Engineer: What is the target, and where does the binder sit?

Analyst: It is a Thermaceae glutaredoxin, from a family of small redox proteins. An antibody Fv covers a patch made mostly of loops and helices. All structures and binding effects here are computed, with nothing measured.

Engineer: The target sequence is: MIRVYGLTGCGPCEVVKLFLKQKNLPFEFLDVQESPEARQKVLEMVGTLTAGVVLEVNGEPIALSGVSIPKLEAWYQEYLRRWRT

The starting Fv, numbered sequentially along each of its heavy (HC) and light (LC) chains, is: VH: QVQLVQSGGGVVQPRRSLRLSCAASGFTFSKYVMHWVRQAPGKGLEWVAVIRRKGSKKYYADSVKGRFTVSRDNSKNTLYLQMNSLRAEDTSVYYCARDNFDTDEFGFTYIGLDTWGQGTLVTVSS VL: QPVLTQPPSASGSPGQRVTISCSGSSSNIGSNEVNWYQQLPGTAPKLLIYSNNQRPSGVPDRFSGSKSGTSASLAISGLQSEDEAVYYCAAEDSSRSNEWVFGGGTKLTVL

What makes contact at the start?

Analyst: HC Phe101 and Phe108, in CDR-H3, lie against target Leu7, Val32 and Leu49. CDR-H2 meets target Gln33 and Glu34. LC Glu33 and Ser51 hydrogen-bond to target Thr48 and Thr50, respectively, and LC Glu92 pairs with target Arg39.

Engineer: The first mutant is HC Y110S with LC S94I. Tyr110 hydrogen-bonds to target Arg39 and the Leu49 backbone, resting against both residues. Ser94 hydrogen-bonds to target Gln40.

Analyst: It is far inferior by the score, with no reliable pose. Serine lacks the ring and isoleucine the hydroxyl, so either could be responsible.

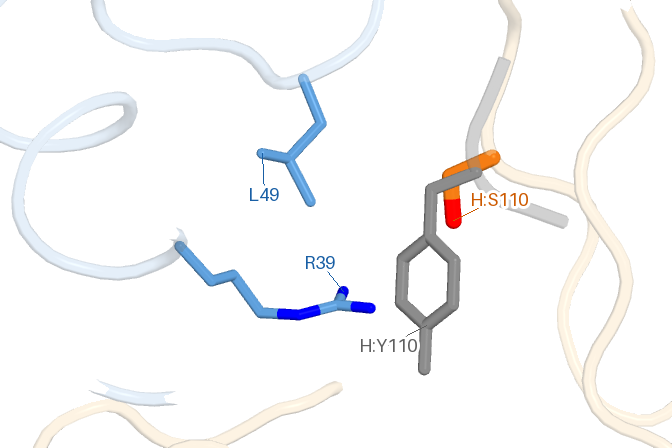
HC Y110S is shown by target Arg39 and Leu49, with the old side chain gray, the new one orange and the target blue. Dashes in these pictures mark polar contacts in a single prediction; only those that persist from model to model count as bonds in the text.

Engineer: What about HC D104T with LC N98R? Asp104 grazes target Pro12, and Asn98, in CDR-L3, brushes target Pro36, Arg39 and Gln40.

Analyst: Predicted affinity is higher, and this becomes the parent. Thr104 makes no lasting contact, while Arg98 lies against target Pro36 and Gln40, hydrogen-bonding to the former's backbone and to the latter. Its reach may help, though the changes are not separated.

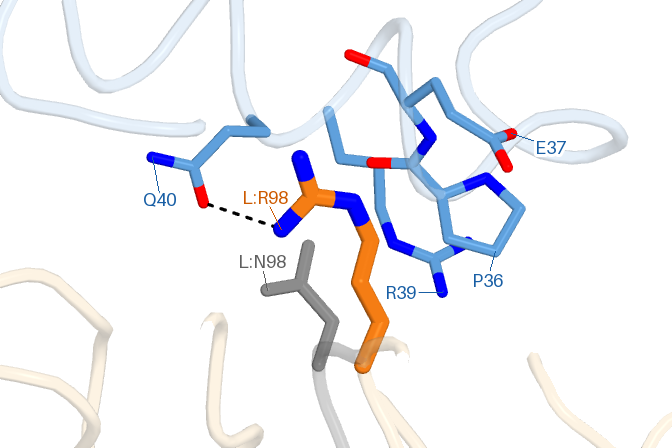
LC N98R is shown with target Pro36, Glu37, Arg39 and Gln40.

Engineer: Next is HC R53E with LC R98D. Arg53, in CDR-H2, forms salt bridges with target Asp31 and Glu34, and Arg98 has the contacts just described.

Analyst: The pair is predicted to be beneficial and is carried forward. Glu53 hydrogen-bonds to target Gln33, and Asp98 forms a salt bridge with target Arg39. An acid plausibly suits that positive neighbor, perhaps outweighing the bridges lost at HC 53.

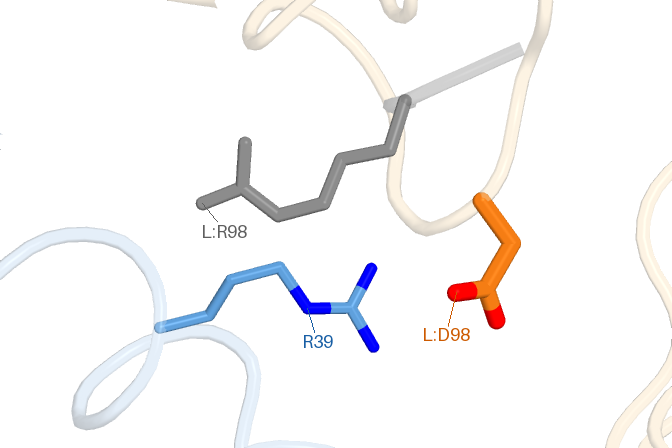
LC R98D is shown by target Arg39, with the old binder laid onto the new pose.

Engineer: And HC E53V/F108A? Glu53 bonds to target Gln33. Phe108 nestles among target Gly6, Leu7, Val32, Val42, Leu49 and Ala51, pairing backbones with Ala51.

Analyst: The mutant is much less likely to bind, by the model, and has no dependable pose. Alanine would leave that hydrophobic pocket largely empty, a likely cause, although valine also gives up a hydrogen bond.

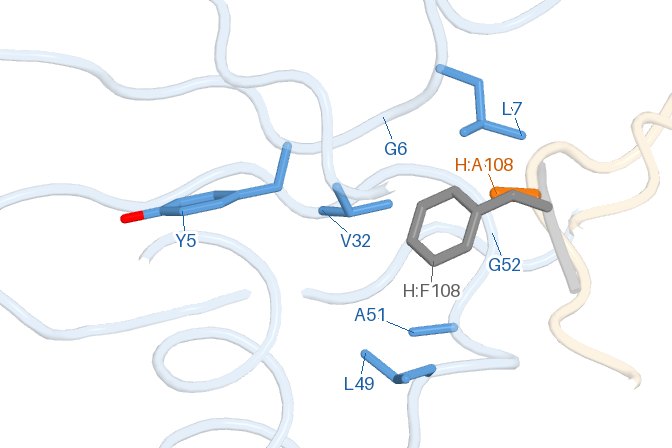
HC F108A is shown with target Leu7, Val32, Leu49 and Ala51.

Engineer: How does LC S31D/E33T fare in CDR-L1? Ser31 skims target Gln40 and Leu43. Glu33 touches target Leu43 and hydrogen-bonds to Thr48 and the Leu49 backbone.

Analyst: Predicted affinity is far lower, and the placement is uncertain. Threonine may not replace the carboxylate's bonds, or the added charge at LC 31 may fit poorly.

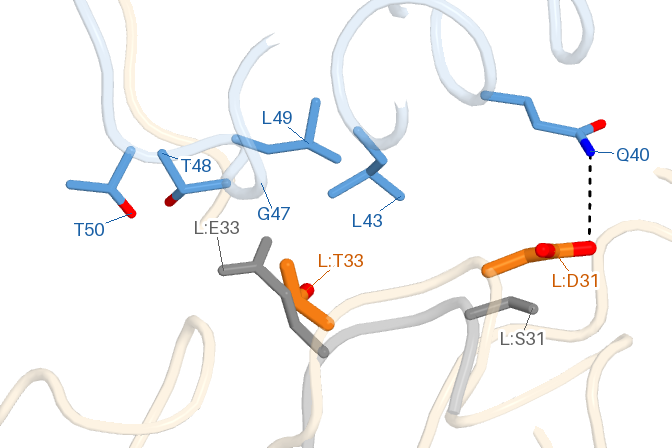
LC S31D/E33T is shown with target Gln40, Leu43, Thr48 and Leu49.

Engineer: Consider HC E105S with LC Q54K/D98R. Glu105 grazes target Pro12, Gln54 has no regular partner, and Asp98 pairs with target Arg39.

Analyst: These are predicted to be very harmful together, leaving no trustworthy pose. Arg98 would turn an attraction into a possible repulsion, but an earlier parent accommodated it, so the cause is unclear.

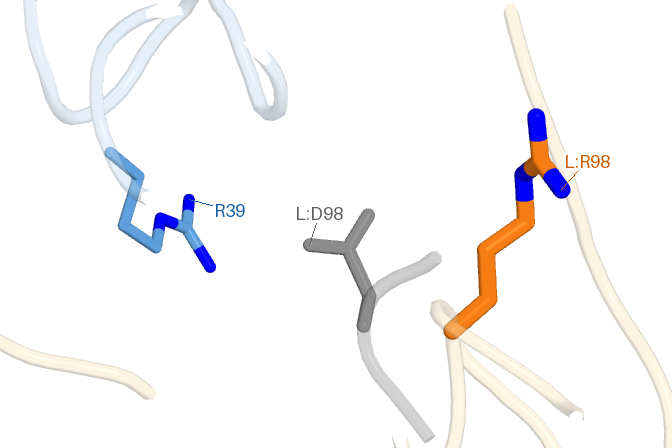
LC D98R is shown by target Arg39, with the mutant laid onto the parent's pose.

Engineer: What of HC T103L/Y110R? Thr103 rests on target Leu7 and Cys10, while Tyr110 touches target Leu49 and bonds to its backbone.

Analyst: By the score it is far inferior, without a settled pose. Leucine may crowd the target's Cys10 loop, and arginine would bring positive charge near target Arg39.

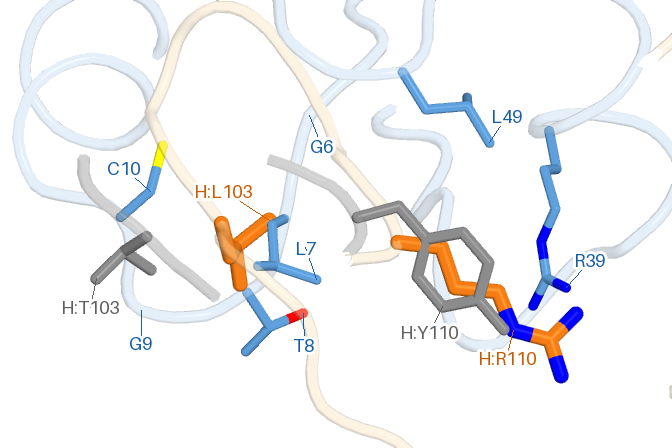
HC T103L/Y110R is shown with target Leu7, Cys10, Arg39 and Leu49, the mutant laid onto the parent's pose.

Engineer: Take HC G107L with LC S31W/S51Y. Gly107 lightly touches target Cys10, Pro12 and Ala51 through Val53. Ser31 skims target Gln40 and Leu43, and Ser51 hydrogen-bonds to target Thr50.

Analyst: The combination is predicted to be strongly deleterious, and no clear pose emerges. Each change puts bulk where a small residue sits near the target, so crowding is plausible.

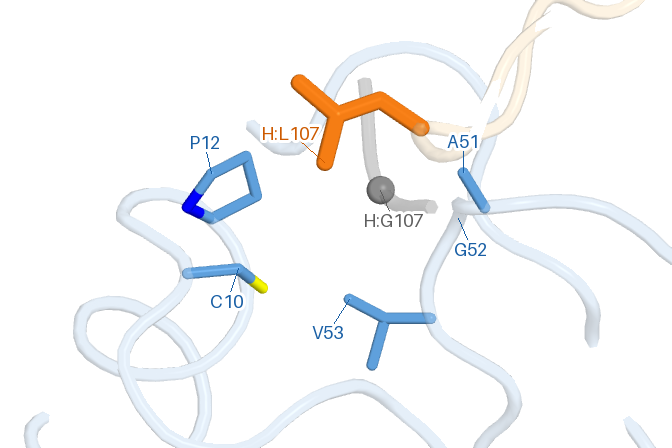
HC G107L is shown with target Cys10, Pro12, Ala51, Gly52 and Val53.

Engineer: And HC K31Q/F108L/T109A? Lys31 bonds through its backbone to target Gln33, Phe108 fills its pocket, and Thr109 touches and hydrogen-bonds to target Thr50.

Analyst: Predicted affinity falls a long way. Leu108 keeps target Gly6, Leu7 and the Ala51 backbone bond, but loses Val32, Val42 and Leu49. Gln31 and Ala109 make only faint contact. Leucine seems too small for the pocket, though the lost hydrogen bonds may also matter.

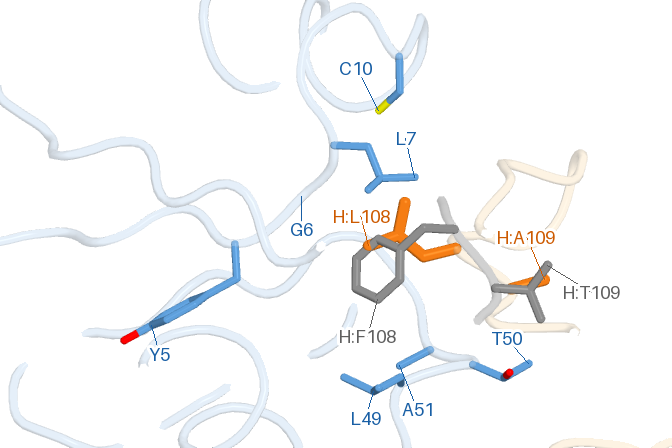
HC F108L/T109A is shown with target Gly6, Leu7, Leu49, Thr50 and Ala51.

Engineer: What happens with HC D102E and LC D98N? Asp102 brushes target Leu7, and Asp98 pairs with target Arg39.

Analyst: The mutant is less likely to bind, by the model. Glu102 still only brushes target Leu7, while Asn98 loses the salt bridge and just reaches target Gln40. That suggests the charge is useful in this parent.

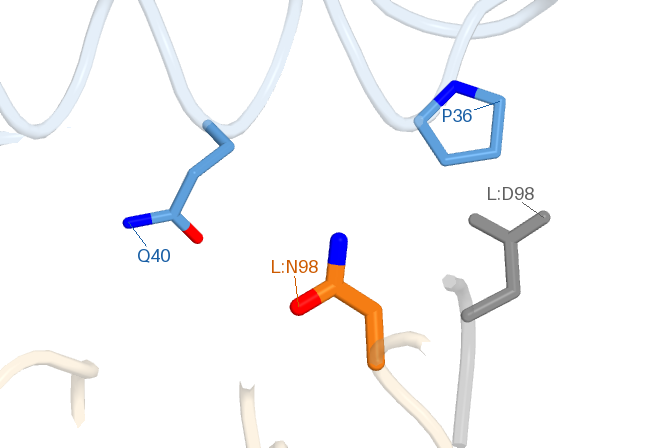
LC D98N is shown by target Pro36 and Gln40, with the old binder laid onto the new pose.

Engineer: How about HC V33P/E53K? Val33, in CDR-H1, now grazes target Gln33, and Glu53 hydrogen-bonds to it.

Analyst: This is superior by the score and becomes the parent. Pro33 settles against target Gln33. Lys53 keeps the hydrogen bond and adds a salt bridge to target Glu34. Restoring positive charge beside that acid probably helps, and proline may contribute.

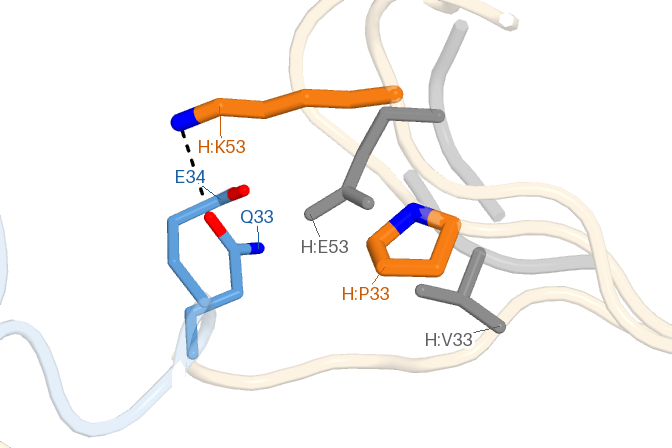
HC V33P/E53K is shown with target Gln33 and Glu34.

Engineer: Next is HC F106S/Y110Q with LC S31T. Phe106 lies on target Gly66, Tyr110 holds target Leu49, and Ser31 skims target Gln40 and Leu43.

Analyst: Predicted affinity is much lower, with no reliable pose. Every mutant replacing Tyr110 so far behaves this way, hinting that its ring matters, though it never changes alone.

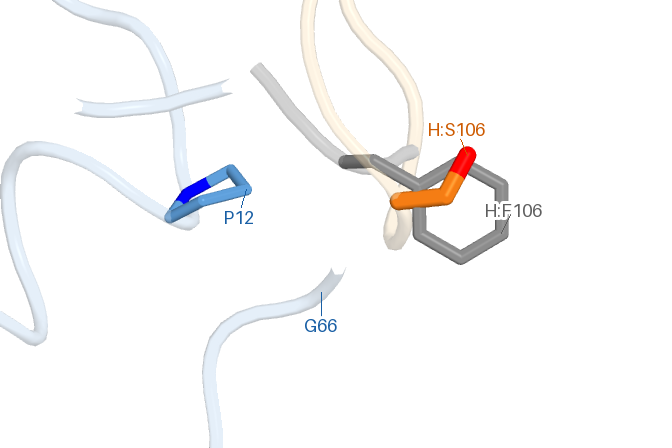
HC F106S is shown with target Pro12 and Gly66.

Engineer: And HC F106S with LC E33D/Q54K? Phe106 lies on target Gly66, Glu33 contacts target Leu43, Thr48 and Leu49, and Gln54 has no regular partner.

Analyst: The set is predicted to be helpful, making it the parent. Asp33 keeps the bonds to target Thr48 and the Leu49 backbone, while Ser106 and Lys54 touch the target only lightly. LC Ser51 gains a bond to target Thr48, and HC Phe108 reaches target Gly52. The shorter acid may allow a closer fit. Ser106 and Lys54 are evidently tolerable here, which points toward their companions in the earlier mutants.

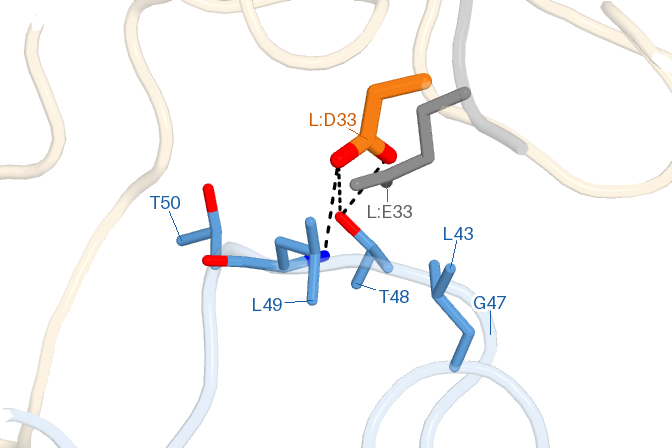
LC E33D is shown with target Leu43, Thr48, Leu49 and Thr50.

Engineer: What about HC R52N/T109V? Arg52 grazes target Glu34 and Pro36, and Thr109 hydrogen-bonds to target Thr50.

Analyst: It is inferior by the score. Asn52 has no lasting contact, and Val109 touches target Thr50 without bonding. Valine has threonine's shape but no hydroxyl, so that group may matter, as the alanine mutant also suggests.

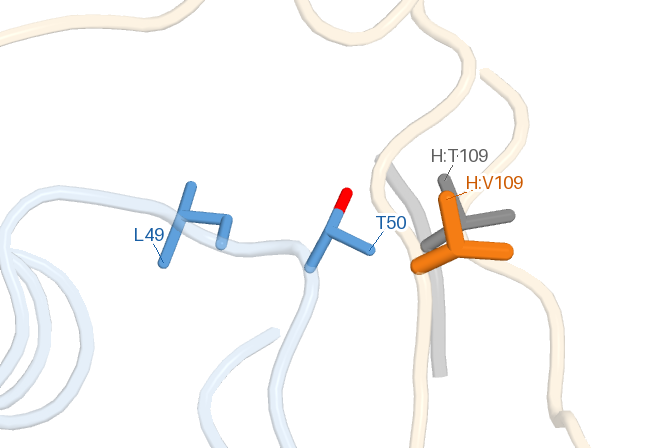
HC T109V is shown with target Leu49 and Thr50.

Engineer: Consider HC D102R with LC D98R. Asp102 brushes target Leu7, and Asp98 has no steady partner in this parent.

Analyst: The pair is predicted to be deleterious. Arg102 remains peripheral. Arg98 touches target Pro36 and bonds to Gln40, but sits close to the like charge of Arg39. Repulsion may offset those contacts, and LC Ser51 also loses target Thr48.

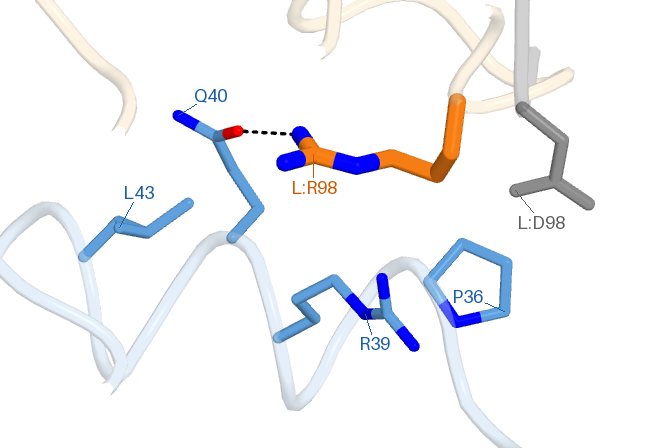
LC D98R is shown with target Pro36, Arg39, Gln40 and Leu43.

Engineer: And HC T103A with LC D98R? Thr103 rests on target Cys10, and Asp98 is again unpartnered.

Analyst: It is far less likely to bind, by the model. Ala103 still touches target Cys10, and Arg98 again bonds to target Gln40 while lying near Arg39. HC Phe108 loses target Val42, and LC Ser51 loses target Thr48. The contacts do not fully explain so large a drop.

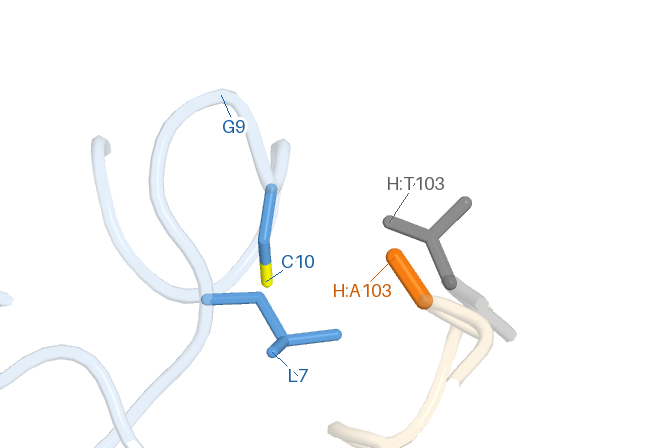
HC T103A is shown with target Leu7, Gly9 and Cys10.

Engineer: Which design is best overall?

Analyst: The one carrying HC V33P/R53K/D104T/F106S and LC E33D/Q54K/N98D relative to the start. It is far superior by the score, and its interface is confidently predicted.

Its sequence is: VH: QVQLVQSGGGVVQPRRSLRLSCAASGFTFSKYPMHWVRQAPGKGLEWVAVIRKKGSKKYYADSVKGRFTVSRDNSKNTLYLQMNSLRAEDTSVYYCARDNFDTTESGFTYIGLDTWGQGTLVTVSS VL: QPVLTQPPSASGSPGQRVTISCSGSSSNIGSNDVNWYQQLPGTAPKLLIYSNNKRPSGVPDRFSGSKSGTSASLAISGLQSEDEAVYYCAAEDSSRSDEWVFGGGTKLTVL

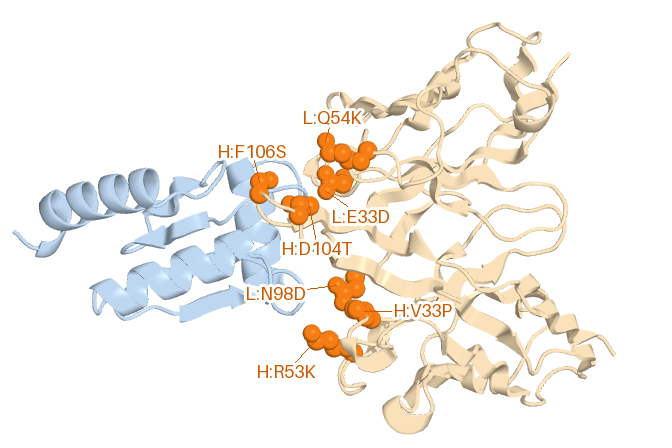
The final complex is shown with the target pale blue, the binder pale orange and side chains that differ from the start as orange spheres.

Engineer: What does this target want from a binder?

Analyst: The predictions favor an aromatic core in CDR-H3: HC Phe108 in the pocket around target Leu7, Val32 and Leu49, with Phe101 and Tyr110 alongside. HC 108 and 110 also pair backbones with target Ala51 and Leu49, and HC Thr103 rests on target Cys10.

Around that core, they favor hydroxyls at HC 109 and LC 51 for target Thr50, a short acid at LC 33 for target Thr48 and the Leu49 backbone, and lysine at HC 53 for target Glu34. Near target Arg39 they favor acids, with LC Glu92 making the salt bridge and aspartate at LC 98.

They disfavor shrinking HC 108, replacing HC Tyr110, adding bulk at HC 107 or LC 31 and 51, and returning arginine to LC 98. Since every mutant combines changes, these preferences remain inferences.